The starting design is an 84-residue minibinder that sits along one edge of its target, an amidohydrolase from Pseudomonadota.

Target sequence: MIGAHLYPHWFDLPPDHAKYYPFYAKCCELGVPIQMQVGQSMVYAKEQPMRSVGRPILLDGIACDFPELKLIGIHVGIPWTDEMIAMAWKHENVFIGSDAHSPKYWPPAFVNYINSYGQDKVLFGTDFPVLGFKRTMDEVLALGLRADPLRKFLRDNALRVYAIK

Starting binder sequence: SAAPLAISGIISGNRVSVIFYPRPNGRFVPRVRVIDDDDEAVYSSPPAALAALGLDDLLEEVDEDDELTIDEALDLMTRIISRR

A model of the two together, with the target as the first chain:
């Protein structure tokens, strides 16, 4: 059971750049899901600020080109959460990974998505198979999610995406 | 989770990550982390743990002083996942 993580901001190349495609093709062939860092880069260095090169809409072409490649947009795609939800809704092979901390900052639309038509699409934490911290778990439980979406979010979706029996 | 390029999995009951750390010159250095049952990172490159996981011969291709381009890092990552 293997998963990959790609952070396009560090490469200053958007996630749909041709340079990544051989890697995407191999992951697709081997059934290795990719956690894709999309959204705003939060890395700051005064001498060399990092560009935010990965808007969630850029997953669209990748998902079309590799329909069997499982793509997980991490950090909710913030601040472009609507794009992240749109990609997960449109593409069967696109999923959303939440941060392991600070659910109080999640947009209300995202919480509603987990609890409704997106209940099969969102994974808790970005370091599967490692679950998040105790404090974050308490905050997740306080969100008031319905029982089935909560179980899917915390466990079942990750087991399915990573093909764990 | 902030790593520019990584692969993680469970190998022989251990959580293992191969992480490519960025260097100022735009190159990357691979490191292996093994995390035990207590969620403690055990080692980047313990020889006995690497041998038990079957990763020692693959990582011998990369000198600890080697700095990889993005193309080389992606190629190495592709070969690592192919060996699973």

The structures and binding outcomes described here all come from computation, not from measurement.

The binder's first strand pairs with the target's N-terminal strand: binder residues P4, A6, S8 and I10 form backbone hydrogen bonds with target residues Y7, H5, G3 and M1, respectively. Alongside, the binder's second helix lays I70, L74, M77, T78 and I81 across a largely hydrophobic target surface formed by F11, K19, Y20, F23, K26 and L30. Binder D71 makes a salt bridge with target K19, while binder P22 and F28 rest against target W10 and F11. Each variant is built on the best design so far, called the template, and compared with it.

The first variant carries A3E, and its predicted binding is stronger. In the loop before the binder's first strand, alanine only grazes target Y7, and glutamate grazes both Y7 and W10. Such light contacts do not explain the gain. This variant becomes the template.

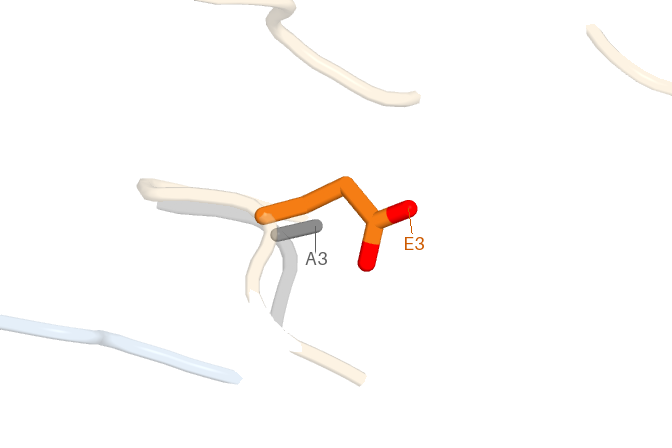
The A3E site, with no target residue near enough to draw; close-ups show the old side chain in gray, the new one in orange and target residues in blue. Dashes in these pictures mark polar contacts in a single prediction; the description keeps to bonds found in a majority of the models.

The combination of E3K, P22I and P24E is expected to reduce affinity. Binder K3 brushes target H5 and Y7 but no longer W10. On the second strand, I22 meets target W10 as proline did, while the loop residue E24 loses proline's faint contact with target Q48. Binder A2 also exchanges its backbone hydrogen bond to W10 for a packing contact. No single mutation can be blamed, and the template is retained.

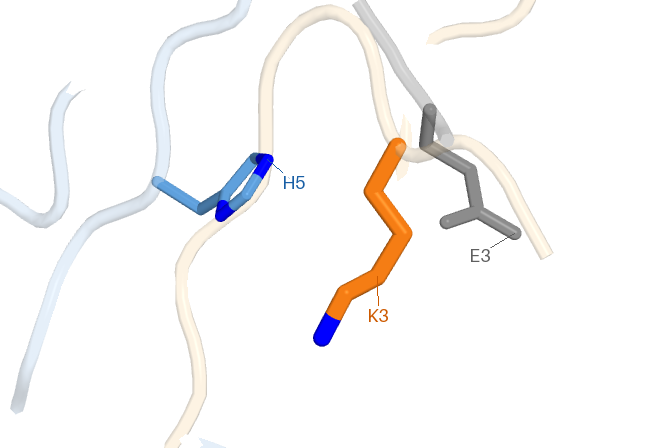
E3K beside target H5.

With A2M, S8N and R23S, predicted binding is essentially unchanged. Binder M2 keeps the hydrogen bond to target W10 and adds contact with target V43. N8 preserves the strand pairing with target G3, as is reasonable for a bond made by the backbone, and position 23 has no lasting target contact in either form. These mutations are not carried forward.

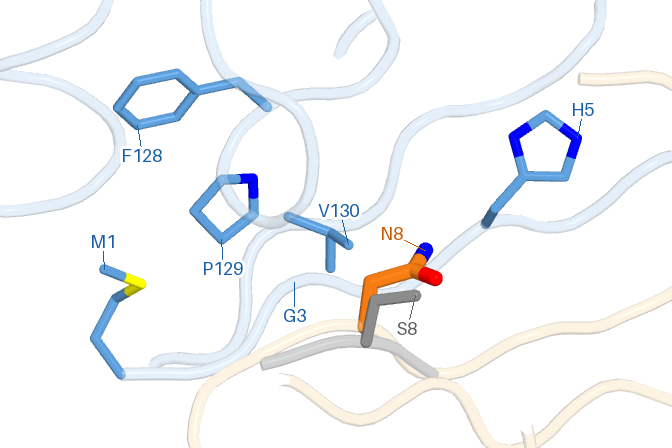
S8N among target M1, G3, H5, F128, P129 and V130.

The calculation is similarly indifferent to A2E with R15F. Glutamate at binder position 2 retains the backbone hydrogen bond to target W10. On the second strand, arginine's glancing contact with target V130 gives way to an equally light one between phenylalanine and target F128, so the new ring finds little surface to bury. The template stays.

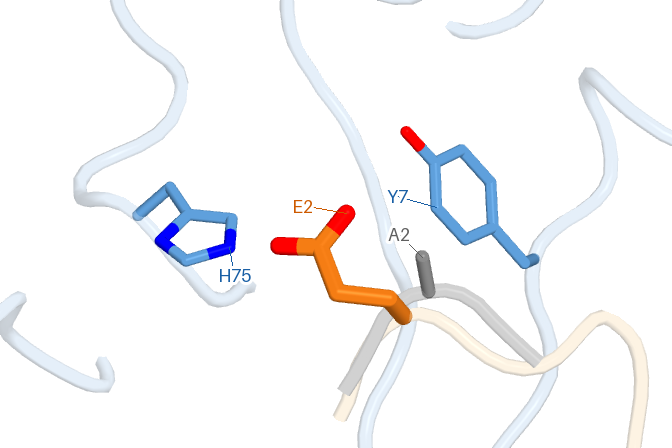
A2E near target Y7 and H75.

A2I, R23T and R84Y together leave expected affinity about where it was. Binder I2 adds contact with target Y7, and T23 stays clear of the target. At the binder's C-terminus, R84 hydrogen-bonds to the backbone of target L30 and lies against L30 and V32, whereas tyrosine meets target I2 instead. Either these exchanges cancel or the chain ends contribute little; none is kept.

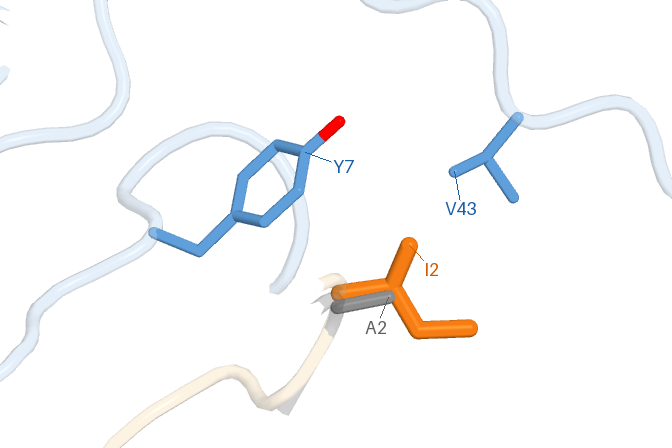
A2I near target Y7 and V43.

R15K alone makes no appreciable difference to predicted binding, and the template keeps arginine. The lysine forms a salt bridge with target D127 in place of a faint contact with target V130. A surface ion pair often gains little, because both charges must give up favorable interactions with water, and that may be the case here.

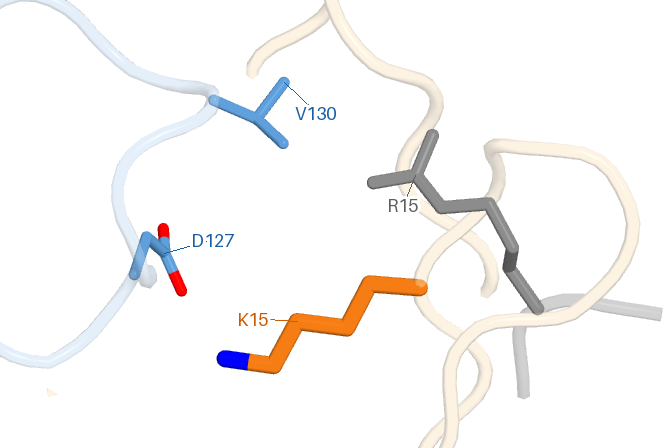
R15K with target D127 and V130.

The pair P4A and I70M is favored by the calculation. Binder A4 retains proline's pairing with target Y7 and its contacts with W10 and F11. On the second helix, isoleucine touches target F11 and L13 in the template, while the longer, flexible methionine reaches K19 and Y20 as well. Binder L5 gains contacts with target L6 and F11, and binder P24 gains a backbone hydrogen bond to target Q48, although binder A2 loses its bond to W10. Fuller packing around F11 is a plausible cause, but the two mutations cannot be credited separately. Both enter the template.

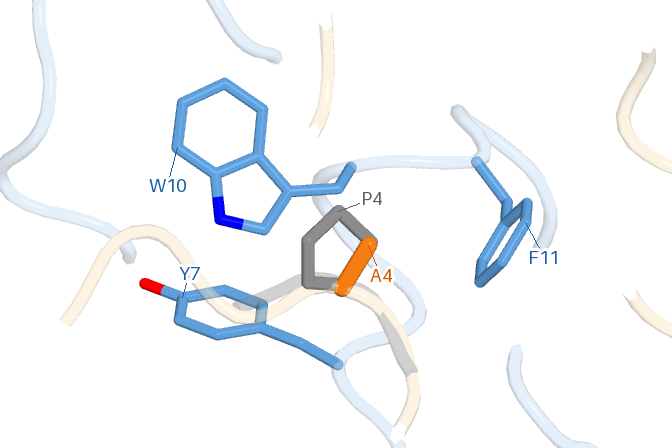
P4A against target Y7, W10 and F11.

Introducing Y43P and I81V gives much the same predicted binding. Binder position 43 lies in a loop with no persistent target contact. Near the end of the second helix, V81 still meets target F23, K26 and C27 but, being shorter than isoleucine, no longer reaches L30. This end of the patch appears to tolerate a little less bulk. Neither mutation is adopted.

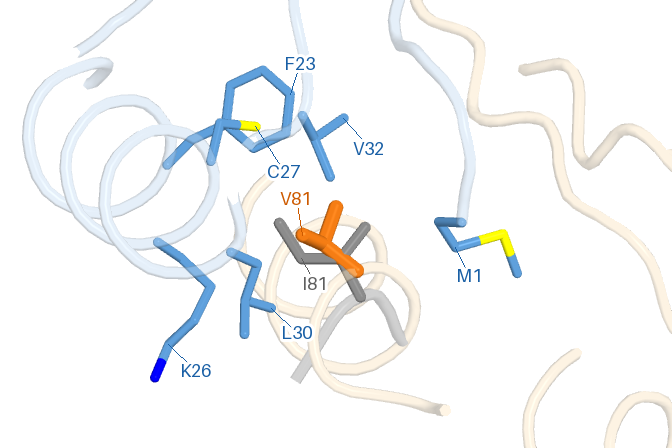
I81V with target M1, F23, K26, C27, L30 and V32.

L74A is expected to reduce affinity sharply. In the template, this leucine projects from the binder's second helix onto the rings of target Y20 and F23. With alanine, the calculation cannot place the binder reliably, so there are no new contacts to describe. A methyl group probably cannot fill the space against these rings, and because the mutation is made alone, it marks L74 as an anchor of the modelled interface. Leucine is retained.

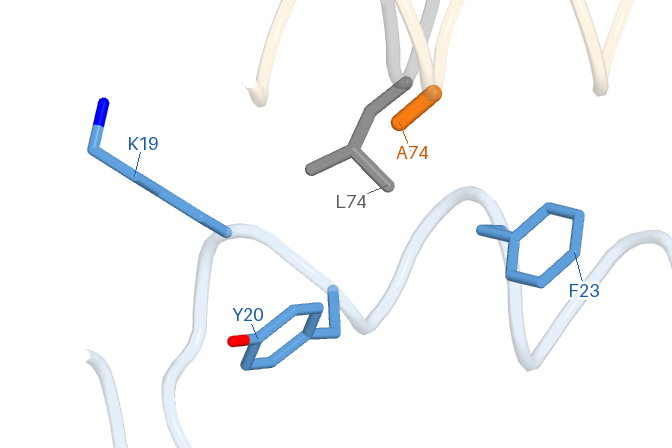
L74A, laid onto the template's pose, beside target K19, Y20 and F23.

For I7K, P24Q and D71W together, predicted binding is weaker. Binder K7 abandons isoleucine's hydrophobic contact with target I2 and forms a salt bridge with target D127. Q24 loses the backbone hydrogen bond to target Q48, and W71 trades the salt bridge with target K19 for contact with target P22. The binder shifts, and its strand pairing changes: binder G9 now bonds to target H5, while binder A4 leaves target Y7, W10 and F11. The new contacts apparently fail to make up for the original arrangement, and the variant is set aside.

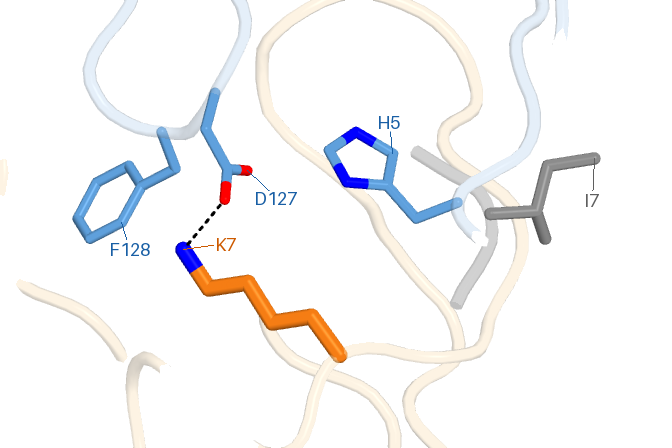
I7K with target H5, D127 and F128, the template binder laid onto the new pose.

A2P, E3R and L5V have no clear net effect on expected affinity. Binder P2 sits more firmly against target W10, R3 lies along target H5 and Y7 and hydrogen-bonds to Y7, and V5 preserves leucine's contacts with target L6, F11 and F23. Since arginine is tolerated here, a negative charge at position 3 seems not to be essential. The template is unchanged.

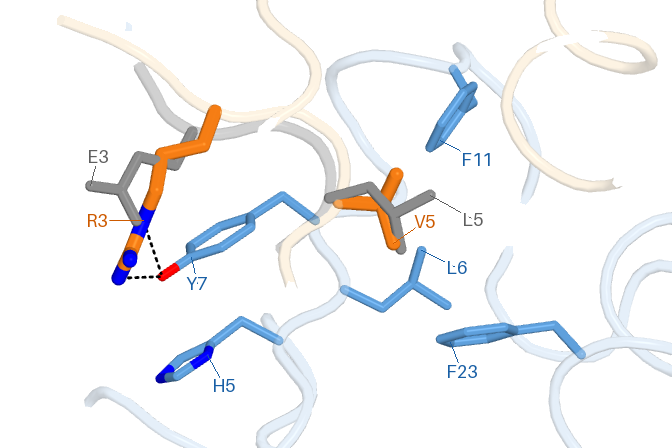
L5V and E3R with target H5, L6, Y7, F11 and F23.

The variant with L74V, I81V and S82N is strongly disfavored by the calculation and is discarded. Binder V74 loses target Y20 and touches F23 and K26. V81 keeps target L30 and picks up I2 but leaves F23, K26 and C27, while N82 merely skims L30. Binder L5 and P22 also lose their contacts with target L6 and W10, respectively. Given that I81V was tolerated earlier and L74A was not, the short, beta-branched valine at position 74 is the likeliest cause, though it is not tested alone.

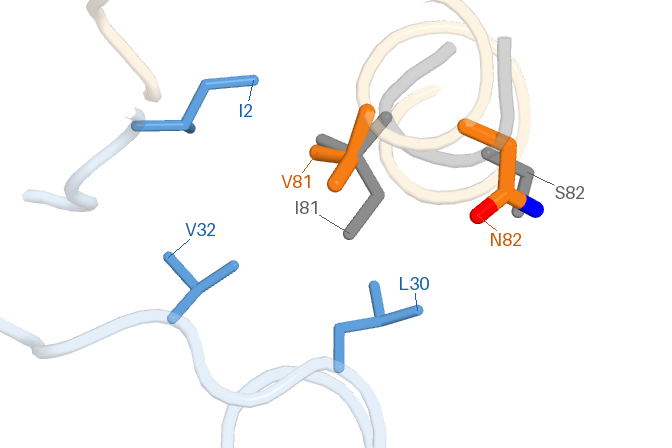
I81V and S82N near target I2, L30 and V32, the template binder laid onto the new pose.

Combining A6S, G9K and F28Y is expected to enhance affinity. Binder S6 maintains the backbone pairing with target H5, and K9 lies against target I2, which glycine hardly reached. On the third strand, phenylalanine contacts target W10 and F11; tyrosine keeps the F11 contact and hydrogen-bonds to the W10 backbone, presumably through its added hydroxyl. Binder R15 also gains packing and a hydrogen bond with target F128. Any of these could contribute, and all three mutations join the template.

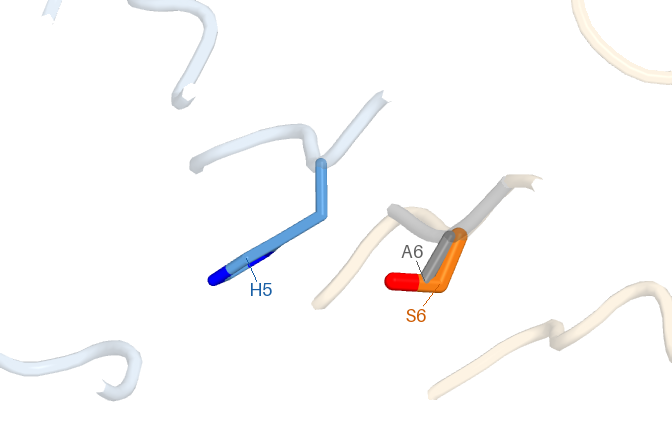
A6S beside target H5.

Predicted binding holds roughly steady with L5M and L76V. Binder M5 keeps target L6 and F11 but loses F23, which binder I7 now touches, perhaps in compensation. Binder L74 also loses contact with target Y20, and position 76 makes no sustained target contact with either side chain. The template stays as it is.

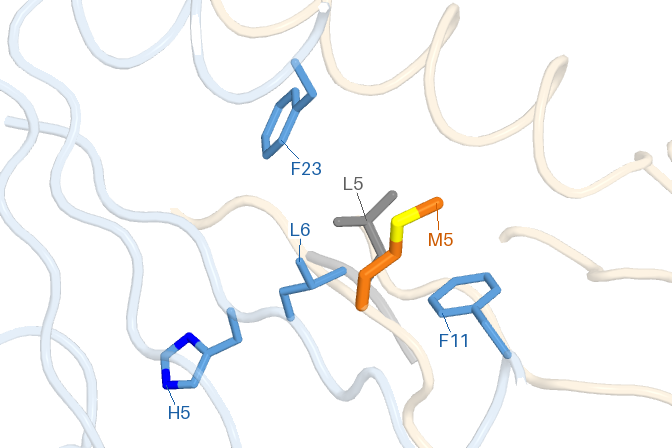
L5M with target H5, L6, F11 and F23.

When L5M is paired with M70E, predicted binding is weaker. Binder M5 again loses target F23. E70 keeps contact with target F11 and K19 and forms a salt bridge with K19, but gives up L13 and Y20; binder L74 also loses target F23. Since L5M was tolerated in the preceding variant, the likely cost is a carboxylate in a mostly nonpolar site, which the ion pair does not repay. Neither mutation is kept.

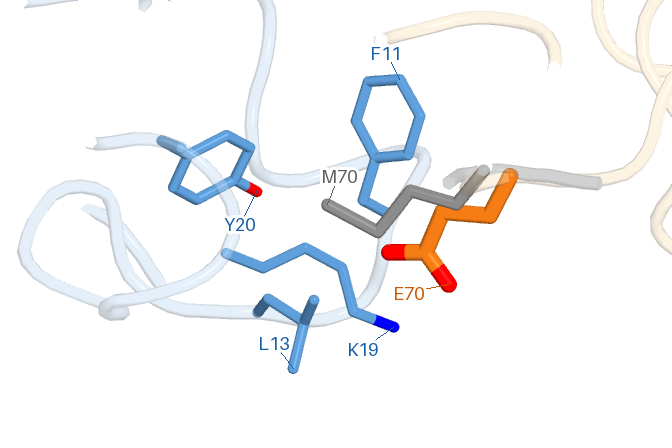
M70E with target F11, L13, K19 and Y20.

The best design overall is therefore the template carrying A3E, P4A, A6S, G9K, F28Y and I70M. Its predicted binding is much stronger than that of the starting design, and its interface is modelled with confidence.

Final binder sequence: SAEALSISKIISGNRVSVIFYPRPNGRYVPRVRVIDDDDEAVYSSPPAALAALGLDDLLEEVDEDDELTMDEALDLMTRIISRR

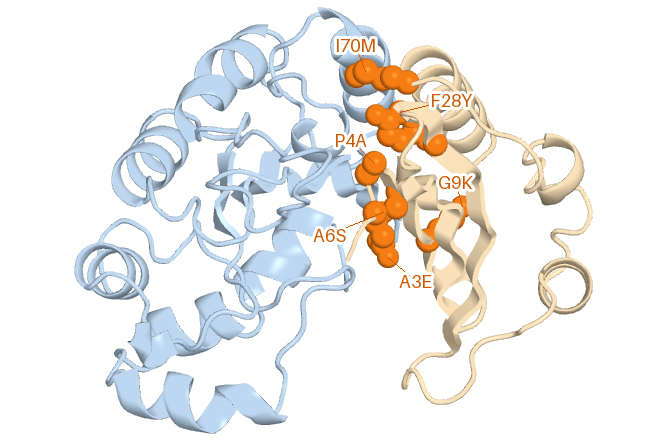
The final complex, with the target in pale blue, the binder in pale orange and side chains that differ from the start as orange spheres.

Against this target, the predictions favor a binder that pairs with the exposed N-terminal strand and covers the neighboring aromatic surface with a helix. Binder positions 4, 6, 8 and 10 supply the backbone pairing, with hydrophobic side chains at 5 and 7 between them. Position 74 has the clearest requirement, a nonpolar side chain of leucine's size against target Y20 and F23. The favored design also has methionine at 70 spanning target F11, L13, K19 and Y20, hydrophobic residues at 77 and 81 on target F23, aspartate at 71 opposite target K19, and tyrosine at 28 offering both a ring and a hydrogen bond. Position 2 accepts varied side chains, and added salt bridges bring no predicted gain in these variants. The calculations argue against shrinking L74 and, less directly, against placing charge at positions 7 and 70 or disturbing the register of the paired strands.